Client: Which surface of the target does this antibody cover?

Consultant: A patch of helices, loops and neighbouring strand on the S4 domain protein of Staphylococcus aureus, where lysines and arginines border a group of hydrophobic side chains.

Client: Here is the target: MRIWKIESATVSSLRLDVVIKEMIRKSRTIAKQLIEKKRVKVNHTIVDSADFQLQANDLISIQGFGRAHITDLGGKLKR

And the starting Fv: VH: EVQLVQSGAEVKKPGESLKISCQAFGYTSTHIDLEWIRQMPGQGLEWIGLIDLYFGLANYNENFKGQATLSADKSSSTAYLQWSSLKASDTAMYFCARGISGDTPGIGLEYWGQGTMVTVSS VL: DVVMTQTPLSLPVTPGEPASISCTSGQSLVDSDGNTYLHWYLQKPGQSPKLLIYKVSNRASGVPDRFSGSGSGTDFTLKISRVEAEDVGVYFCSQGDSEGTTFGQGTKLEIK

The predicted pose of the binder on its target:
């Protein structure tokens, strides 16, 4: 299981599909498909909305891939 | 380094189906996604869709839903385009291309296959 | 459905002279991640398309520095500072968003 530290320019505008795209290193199209097909959880709850707004301390889980923990504001997603 | 090799040219009659392949070489299977684009003779480029071999997901141009089917064999790093009930207007060069590199998502289609010419005539 | 419009559709150029190709979109190409996914391709006669410029202004590997891209929002330009005979072909702009990829109609560059 992979644990990642996520950094972004702003927390209030940090969209789920953007973070998933950076986690999986694939197109935004694939990230959106994962979300819409209910393969993503935020804080252990399925989220199927690509524009879901993430907050500090949110835990993102991607079925069959890994997890990321929102720990900081500003900067780039760390691997 | 990265190379996309497509199956050979096809000559078809209206109503027949098509299955063409695109095999990726020099690339890890964990980050393979392939896009399909067609070009009718003397025309521009039309995006057909994208398939991701890691997650098994496909996305289609709305204009080709119901006609095009994208599939893949992860073990051989091969993507397939199937086209049901071909029409003469489906005569085109069909390309596969690679959209996303590992560390720089969204850098466009950096690698292209050589194209598969498909001719549909009665 | 993002419409990409290129002008001109045909571009005859004297060798050694500059060339400019415009690409406009029906809506902003600025993604929610702050990037602008606007790319340029060249398809030389008888060949597959080749990536020239990605994300507005970044040259792809092996692309000469006489090629440059610029623009923002909905209006983008590809410039060739000095056209050479090897630059003949059809130039396409494209956008990529969460709904897929759309290409412009193409601009045929020819030596006159």
């Amino acid at each position: 299981m992979r644990i990642w530290k996520i950094e972004s320019a702003t927390v209030s505008s940090l969209r789920l599909d953007v973070v998933i795209k950076e986690m999986i290193r694939k197109s935004r199209t694939i990230a959106k498909q994962l979300i819409e097909k209910k393969r993503v959880k935020v804080n252990h709850t399925i989220v199927d909305s690509a524009d879901f707004q993430l907050q500090a301390n949110d835990l993102i889980s991607i079925q069959g891939f890994g997890r990321a923990h929102i720990t900081d504001l500003g900067g780039k997603l760390k691997r | 380094e990265v190379q996309l090799v497509q199956s050979g040219a096809e000559v078809k009659k209206p109503g027949e189906s098509l299955k063409i392949s695109c095999q990726a070489f020099g690339y890890t299977s964990t980050h393979i996604d392939l896009e399909w684009i067609r070009q009718m003779p003397g025309q521009g480029l039309e995006w057909i869709g994208l398939i991701d071999l890691y997650f098994g997901l496909a996305n289609y141009n709305e204009n080709f839903k119901g006609q095009a089917t994208l599939s893949a064999d992860k073990s051989s790093s091969t993507a397939y385009l199937q086209w049901s009930s071909l029409k003469a207007s489906d005569t085109a060069m069909y390309f596969c291309a690679r959209g996303i590199s590992g560390d720089t998502p969204g850098i466009g289609l950096e690698y292209w296959g050589q194209g598969t010419m498909v001719t549909v005539s009665s | 459905d993002v419409v990409m419009t290129q002008t001109p559709l045909s571009l005859p150029v004297t060798p050694g002279e500059p060339a400019s190709i415009s690409c406009t979109s029906g809506q902003s190409l600025v993604d929610s991640d702050g990037n602008t996914y606007l790319h340029w391709y060249l398809q030389k006669p008888g060949q597959s398309p080749k990536l020239l410029i990605y994300k507005v202004s970044n040259r792809a590997s092996g692309v000469p520095d006489r090629f440059s891209g610029s623009g923002s929002g909905t209006d983008f330009t590809l410039k060739i500072s000095r056209v050479e005979a090897e630059d003949v072909g059809v130039y396409f702009c494209s956008q990529g968003d969460s709904e897929g990829t759309t290409f412009g109609q193409g601009t045929k560059l020819e030596i006159k």

Consultant: Numbering is sequential along each chain. All structures and binding changes here are computed predictions, not measurements. Each variant is compared with the template, the best design so far.

Client: Do heavy-chain isoleucine 100 to leucine and light-chain serine 98 to glutamate reduce the hold on the target?

Consultant: Yes, the predicted hold is reduced. Light-chain Ser98 makes a backbone hydrogen bond to target Thr29, while heavy-chain Ile100 has no stable contact. The variant cannot be placed reliably, so the cause is unclear.

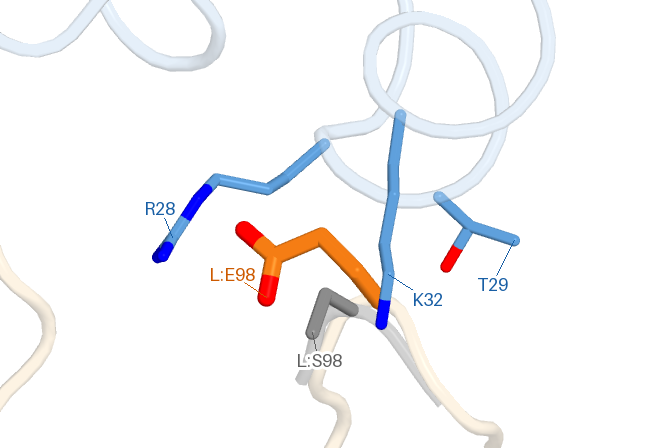
Light-chain serine 98 to glutamate, overlaid on the template's pose near target Arg28, Thr29 and Lys32, with the old side chain gray, the new orange and target residues blue. Each close-up shows one of several predicted models, with close polar atoms joined by dashes; only those that persist from model to model count as bonds in the text.

Client: In which direction do heavy-chain phenylalanine 55 to proline, heavy-chain threonine 104 to valine and light-chain aspartate 31 to asparagine push binding?

Consultant: Sharply downward in the prediction, with no dependable pose. Heavy-chain Phe55 nestles against target Ile24, Lys26, Leu34 and Phe65, and light-chain Asp31 forms a salt bridge with target Arg28. Heavy-chain Thr104 has no regular partner. Losing the ring or the charge could hurt, and proline may distort the loop.

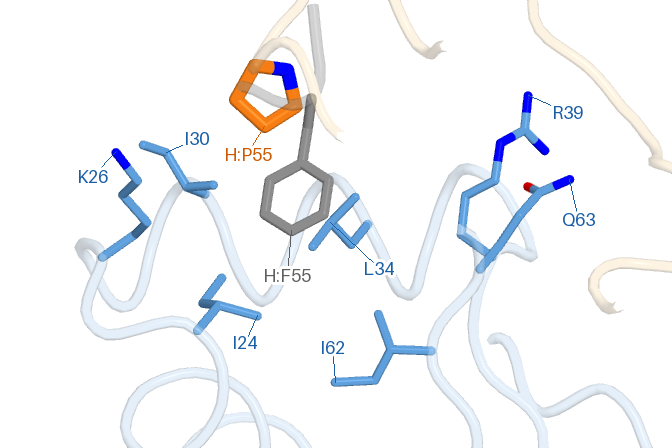
Heavy-chain phenylalanine 55 to proline, with target Ile24, Lys26, Leu34 and Arg39.

Client: Do heavy-chain phenylalanine 55 to alanine and light-chain aspartate 33 to phenylalanine strengthen or weaken the complex?

Consultant: They greatly weaken the modelled complex and leave its geometry uncertain. Alanine cannot fill the ring's space, and phenylalanine cannot replace the salt bridge from light-chain Asp33 to target Lys21. Both variants lacking heavy-chain Phe55 fare badly, suggesting it matters, though neither isolates it.

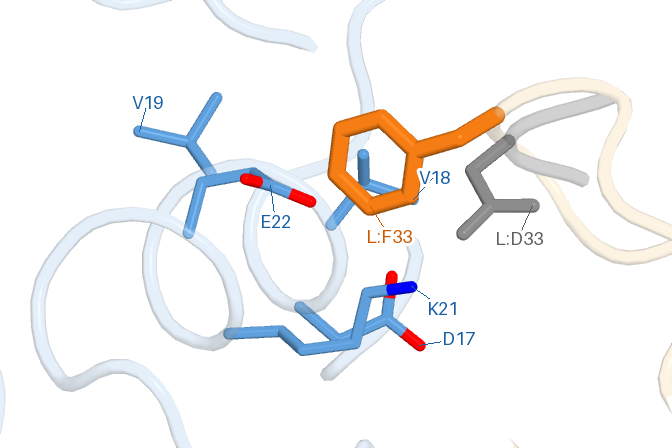
Light-chain aspartate 33 to phenylalanine, overlaid on the template's pose near target Val18, Lys21 and Glu22.

Client: Is the variant with heavy-chain isoleucine 32 to glutamate, heavy-chain aspartate 103 to glutamate and light-chain aspartate 97 to valine a worse binder?

Consultant: No, it is predicted to be better and becomes the template. The contacts do not explain why. Heavy-chain position 32 only grazes target Lys26 either way, while heavy-chain 103 and light-chain 97 lose backbone hydrogen bonds to target Arg25 and Thr29, respectively. Other light-chain contacts with target Val18, Lys21 and Thr29 also disappear.

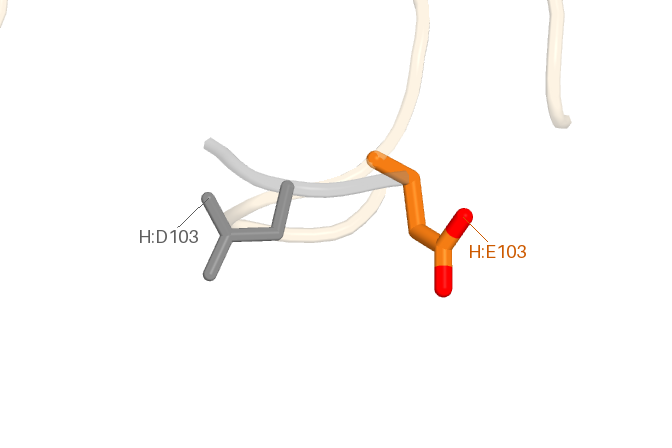
Heavy-chain aspartate 103 to glutamate, with the old binder overlaid on the new pose and no target residue near enough to draw.

Client: Would dropping the variant with heavy-chain asparagine 59 to glutamine and threonine 104 to glutamate mean missing a better binder?

Consultant: No, predicted binding is about the same, so the template stays. Heavy-chain Gln59 still rests on target Thr29 and adds hydrogen bonds to it and Ser27, while heavy-chain 104 loses a faint touch on target Arg25. Extra hydrogen bonds need not pay, perhaps because they replace bonds to water.

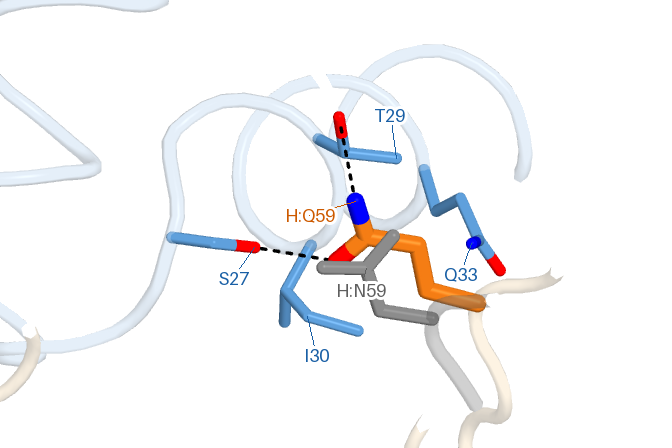
Heavy-chain asparagine 59 to glutamine, with target Ser27, Thr29, Ile30 and Gln33.

Client: Rank heavy-chain tyrosine 54 to aspartate plus light-chain aspartate 33 to alanine against the template.

Consultant: The template is expected to bind far more strongly. Heavy-chain Tyr54 hydrogen-bonds to the backbone of target Gly64 and leans on Phe65, whereas light-chain Asp33 now has no consistent contact. The variant's pose is unresolved, but losing tyrosine's ring and reach is the likelier cause.

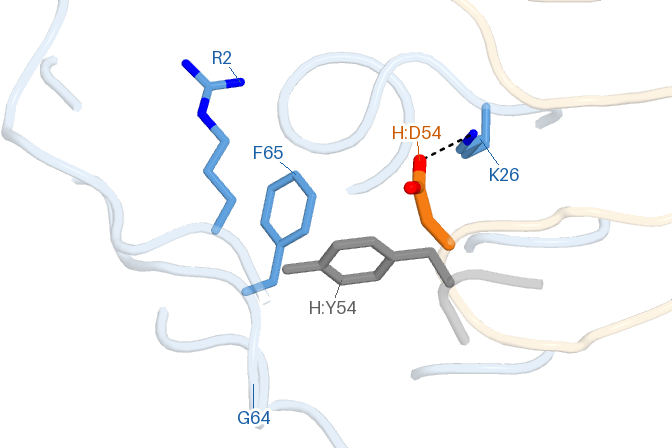
Heavy-chain tyrosine 54 to aspartate, with target Arg2, Lys26, Gly64 and Phe65.

Client: Do heavy-chain histidine 31 to tyrosine and glutamate 32 to isoleucine loosen the hold?

Consultant: No, the computed hold becomes firmer, and both carry forward. Where histidine has no stable contact, heavy-chain Tyr31 hydrogen-bonds to the backbone of target Ile24 and lies against Lys26 and Phe65. Heavy-chain Phe55 also gains packing with target Arg39. The restored heavy-chain Ile32 only brushes target Lys26, so tyrosine plausibly contributes, though the two substitutions are not separated.

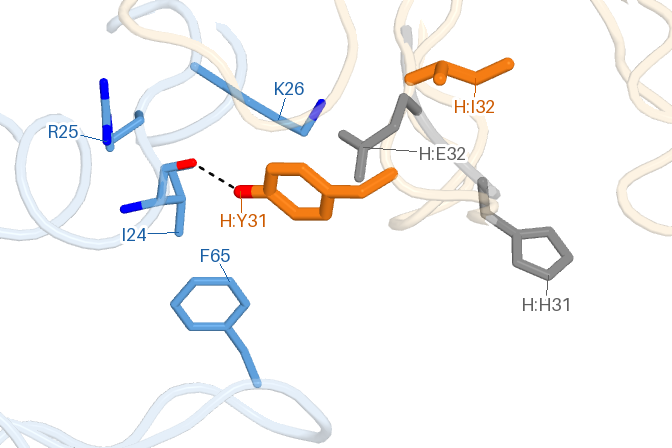
Heavy-chain histidine 31 to tyrosine and glutamate 32 to isoleucine, with target Ile24, Lys26 and Phe65.

Client: Which way do heavy-chain tyrosine 31 to arginine and aspartate 33 to serine move binding?

Consultant: Steeply downward, as modelled. Heavy-chain Arg31 still meets target Phe65, but loses the bond to Ile24 and sits near target Arg2, probably causing repulsion. Heavy-chain 33 goes from a salt bridge with target Lys26 to a glancing contact, and heavy-chain Phe55 loses its packing with target Arg39.

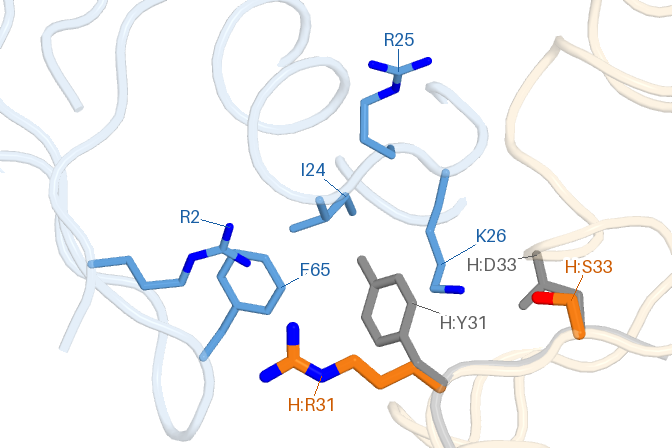
Heavy-chain tyrosine 31 to arginine and aspartate 33 to serine, with target Arg2, Ile24, Lys26 and Phe65.

Client: Do heavy-chain aspartate 33 to serine and glutamate 110 to alanine strengthen or weaken the complex?

Consultant: They strengthen the predicted complex, giving a new template. Heavy-chain Ser33 replaces the salt bridge to target Lys26 with a hydrogen bond, and heavy-chain 110 has no lasting contact either way. Heavy-chain Glu103 and Thr104 gain backbone-mediated hydrogen bonds with target Lys26 and Arg25, respectively, although heavy-chain Phe55 stops packing against target Lys26 and Arg39. CDR-H3 may settle better. Since serine is tolerated here, arginine looks like the previous variant's main problem.

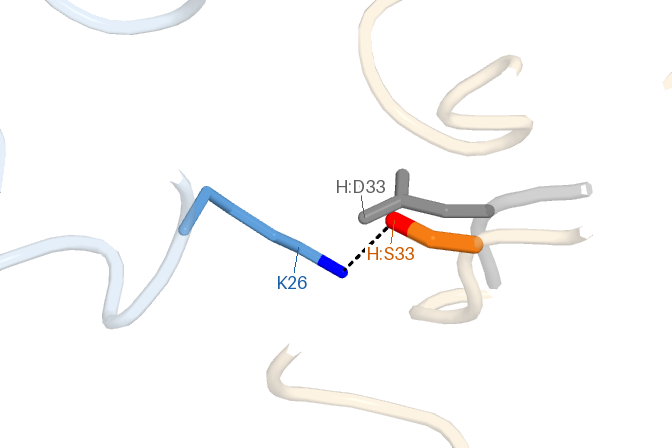
Heavy-chain aspartate 33 to serine, with target Lys26.

Client: Is binding worse with heavy-chain serine 29 to aspartate, heavy-chain serine 101 to aspartate and light-chain glutamate 99 to aspartate?

Consultant: Yes, it is predicted to be worse. Neither new heavy-chain aspartate finds a steady partner. The shorter light-chain Asp99 bonds to target Ser27 and Thr29 but gives up glutamate's contacts with Arg28, and heavy-chain Thr104 lets go of target Arg25. Simply adding acids seems insufficient, even against a basic surface.

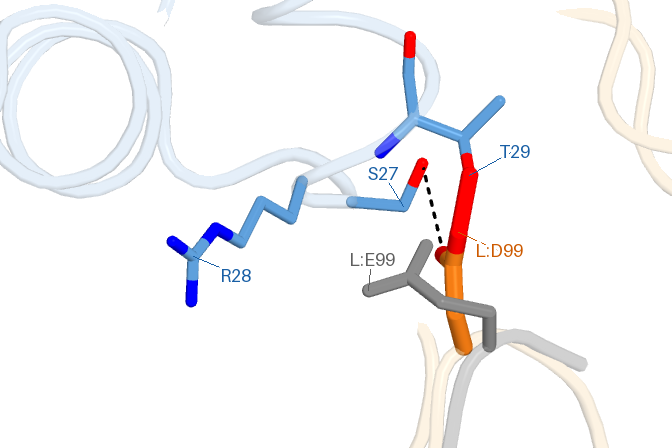
Light-chain glutamate 99 to aspartate, with target Ser27, Arg28 and Thr29.

Client: If I discard heavy-chain tyrosine 31 to lysine plus light-chain valine 56 to asparagine, do I miss a better binder?

Consultant: No, computed binding declines greatly. Heavy-chain Lys31 makes a backbone hydrogen bond to target Lys26, but lacks tyrosine's packing and approaches target Arg2. Light-chain 56 has no firm contact before or after. As with arginine, a lost ring and charge repulsion are likely causes, despite added packing by heavy-chain Tyr54 and Phe55.

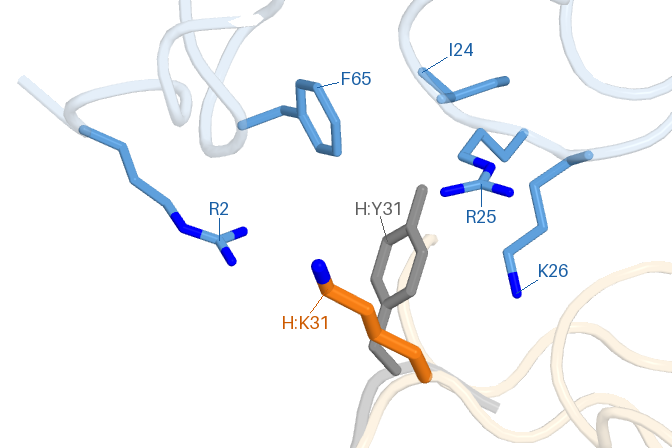
Heavy-chain tyrosine 31 to lysine, with target Arg2, Ile24, Lys26 and Phe65.

Client: Which binds more strongly, the template or the variant with heavy-chain tyrosine 54 to leucine and proline 105 to alanine?

Consultant: The template, by a wide predicted margin. Heavy-chain Leu54 reaches target Phe65 but loses tyrosine's hydrogen bond to the Gly64 backbone, and heavy-chain Ala105 loses proline's packing against target Lys26. Heavy-chain Tyr31 and Glu103 lose their hydrogen bonds too. Hydrophobic bulk alone may not replace tyrosine, though the missing proline could share the blame.

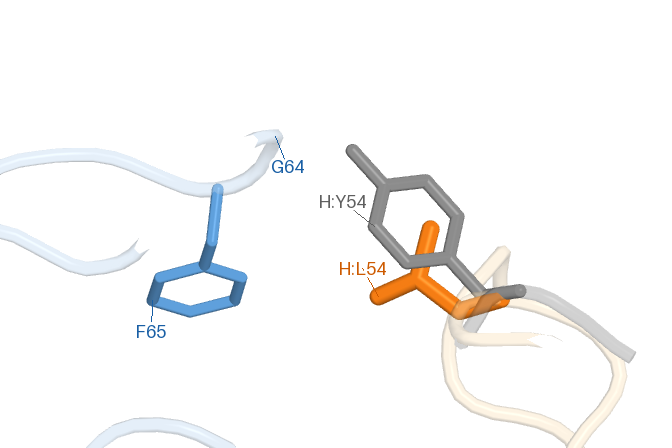
Heavy-chain tyrosine 54 to leucine, with target Gly64 and Phe65.

Client: Is the hold reduced by heavy-chain serine 33 to glycine, tyrosine 54 to arginine and glutamate 103 to arginine?

Consultant: Yes, the expected hold is much reduced, and no trustworthy pose emerges. In the template, heavy-chain Ser33 and Glu103 bond to target Lys26, and heavy-chain Tyr54 to target Gly64. The substitutions probably disturb those bonds while bringing two positive charges toward an already basic patch.

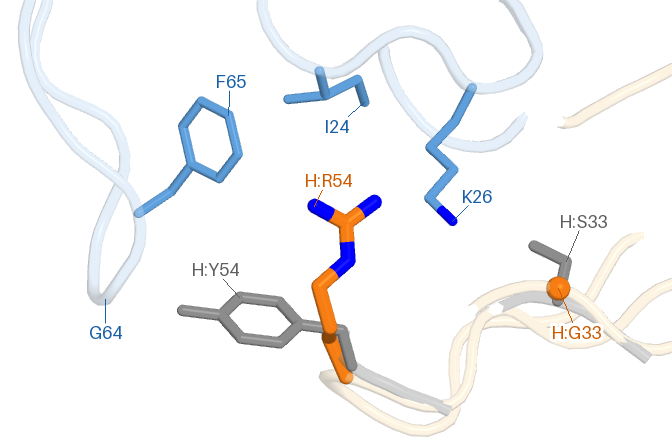
Heavy-chain tyrosine 54 to arginine and serine 33 to glycine, overlaid on the template's pose near target Lys26, Gly64 and Phe65.

Client: Where do heavy-chain tyrosine 31 to phenylalanine, leucine 57 to serine and alanine 58 to valine push binding?

Consultant: Far downward, by prediction, with the pose left in doubt. Phenylalanine lacks the hydroxyl that likely bonds to target Ile24. Serine is small and polar where heavy-chain Leu57 lies along target Ile30, Gln33, Leu34 and Lys37. Valine might disturb the backbone bond from heavy-chain Ala58 to target Gln33. Any of these could contribute.

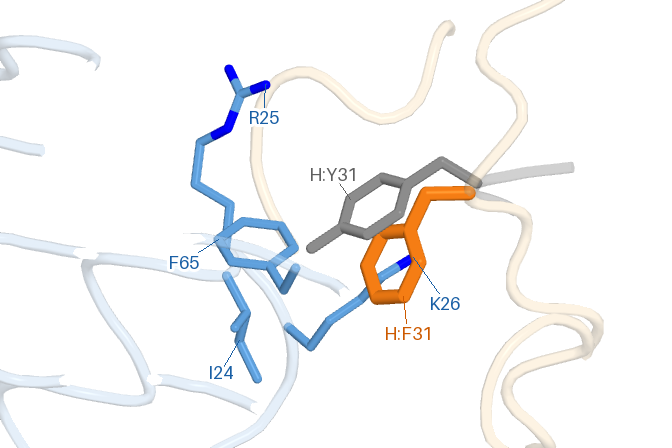
Heavy-chain tyrosine 31 to phenylalanine, overlaid on the template's pose near target Ile24, Lys26 and Phe65.

Client: Is the complex stronger or weaker with heavy-chain serine 33 to tyrosine, tyrosine 54 to glutamate and leucine 57 to phenylalanine?

Consultant: Much weaker, as computed. Rings at heavy-chain 33 and 57 may crowd target Lys26 and the helix around Leu34, where serine and leucine fit, and glutamate is a poor stand-in for tyrosine against target Gly64. Without a reliable pose, these remain conjectures.

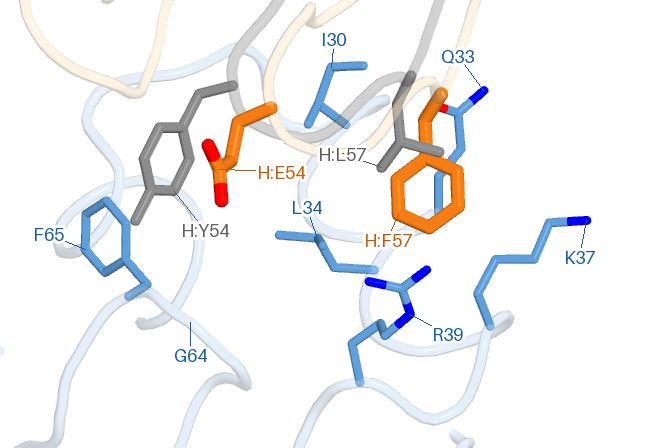
Heavy-chain leucine 57 to phenylalanine and tyrosine 54 to glutamate, with target Ile30, Leu34, Lys37, Gly64 and Phe65.

Client: Is the variant with heavy-chain leucine 50 to serine and glutamate 103 to glutamine worse than the template?

Consultant: Yes, its predicted binding is worse. Heavy-chain 50 loses a slight touch on target Ile30. Heavy-chain Gln103 loses the backbone bond to target Lys26 and merely skims Arg25, to which heavy-chain Thr104 no longer bonds. The negative charge may help position CDR-H3, though its effect is not isolated.

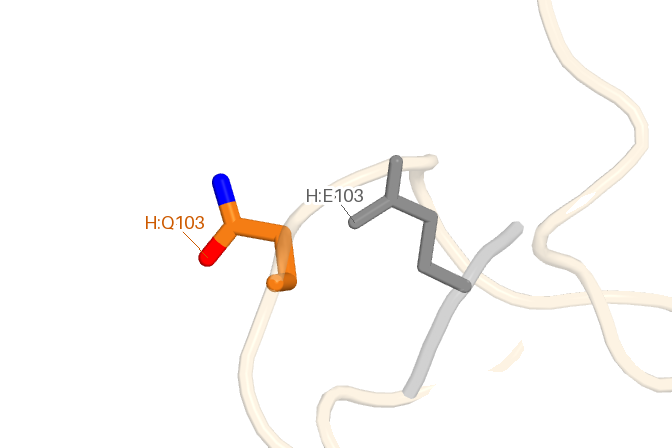
Heavy-chain glutamate 103 to glutamine, with the old binder overlaid on the new pose and no target residue near enough to draw.

Client: Which design is best overall?

Consultant: The one combining heavy-chain histidine 31 to tyrosine, aspartate 33 to serine, aspartate 103 to glutamate and glutamate 110 to alanine with light-chain aspartate 97 to valine. It is predicted to bind far better than the start, with moderate confidence in its interface.

Its sequence is: VH: EVQLVQSGAEVKKPGESLKISCQAFGYTSTYISLEWIRQMPGQGLEWIGLIDLYFGLANYNENFKGQATLSADKSSSTAYLQWSSLKASDTAMYFCARGISGETPGIGLAYWGQGTMVTVSS VL: DVVMTQTPLSLPVTPGEPASISCTSGQSLVDSDGNTYLHWYLQKPGQSPKLLIYKVSNRASGVPDRFSGSGSGTDFTLKISRVEAEDVGVYFCSQGVSEGTTFGQGTKLEIK

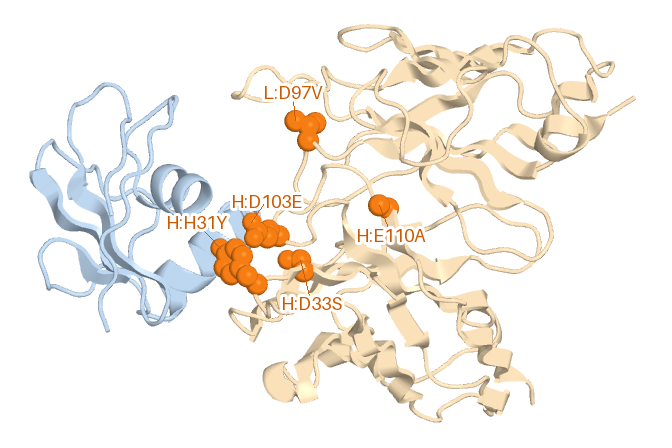
The whole final complex, with the target pale blue, the binder pale orange and side chains that differ from the start as orange spheres.

Client: What does this target want from a binder?

Consultant: The predictions favor heavy-chain aromatics around target Ile24, Gly64 and Phe65: tyrosines at heavy-chain 31 and 54, which both pack and bond to backbone, and phenylalanine at 55. Beside them, heavy-chain Leu57 covers the target helix. Target Lys26 suits a surround of heavy-chain residues, with small polar Ser33, acidic Asp52 and Glu103, and Pro105, while light-chain Glu99 reaches target Arg28 and Thr29.

The substitutions come in groups, so individual preferences are inferences. Still, the predictions argue against positive charge at heavy-chain 31, removing the rings at heavy-chain 54 or 55, resizing heavy-chain Leu57, and adding acids where they have no partner.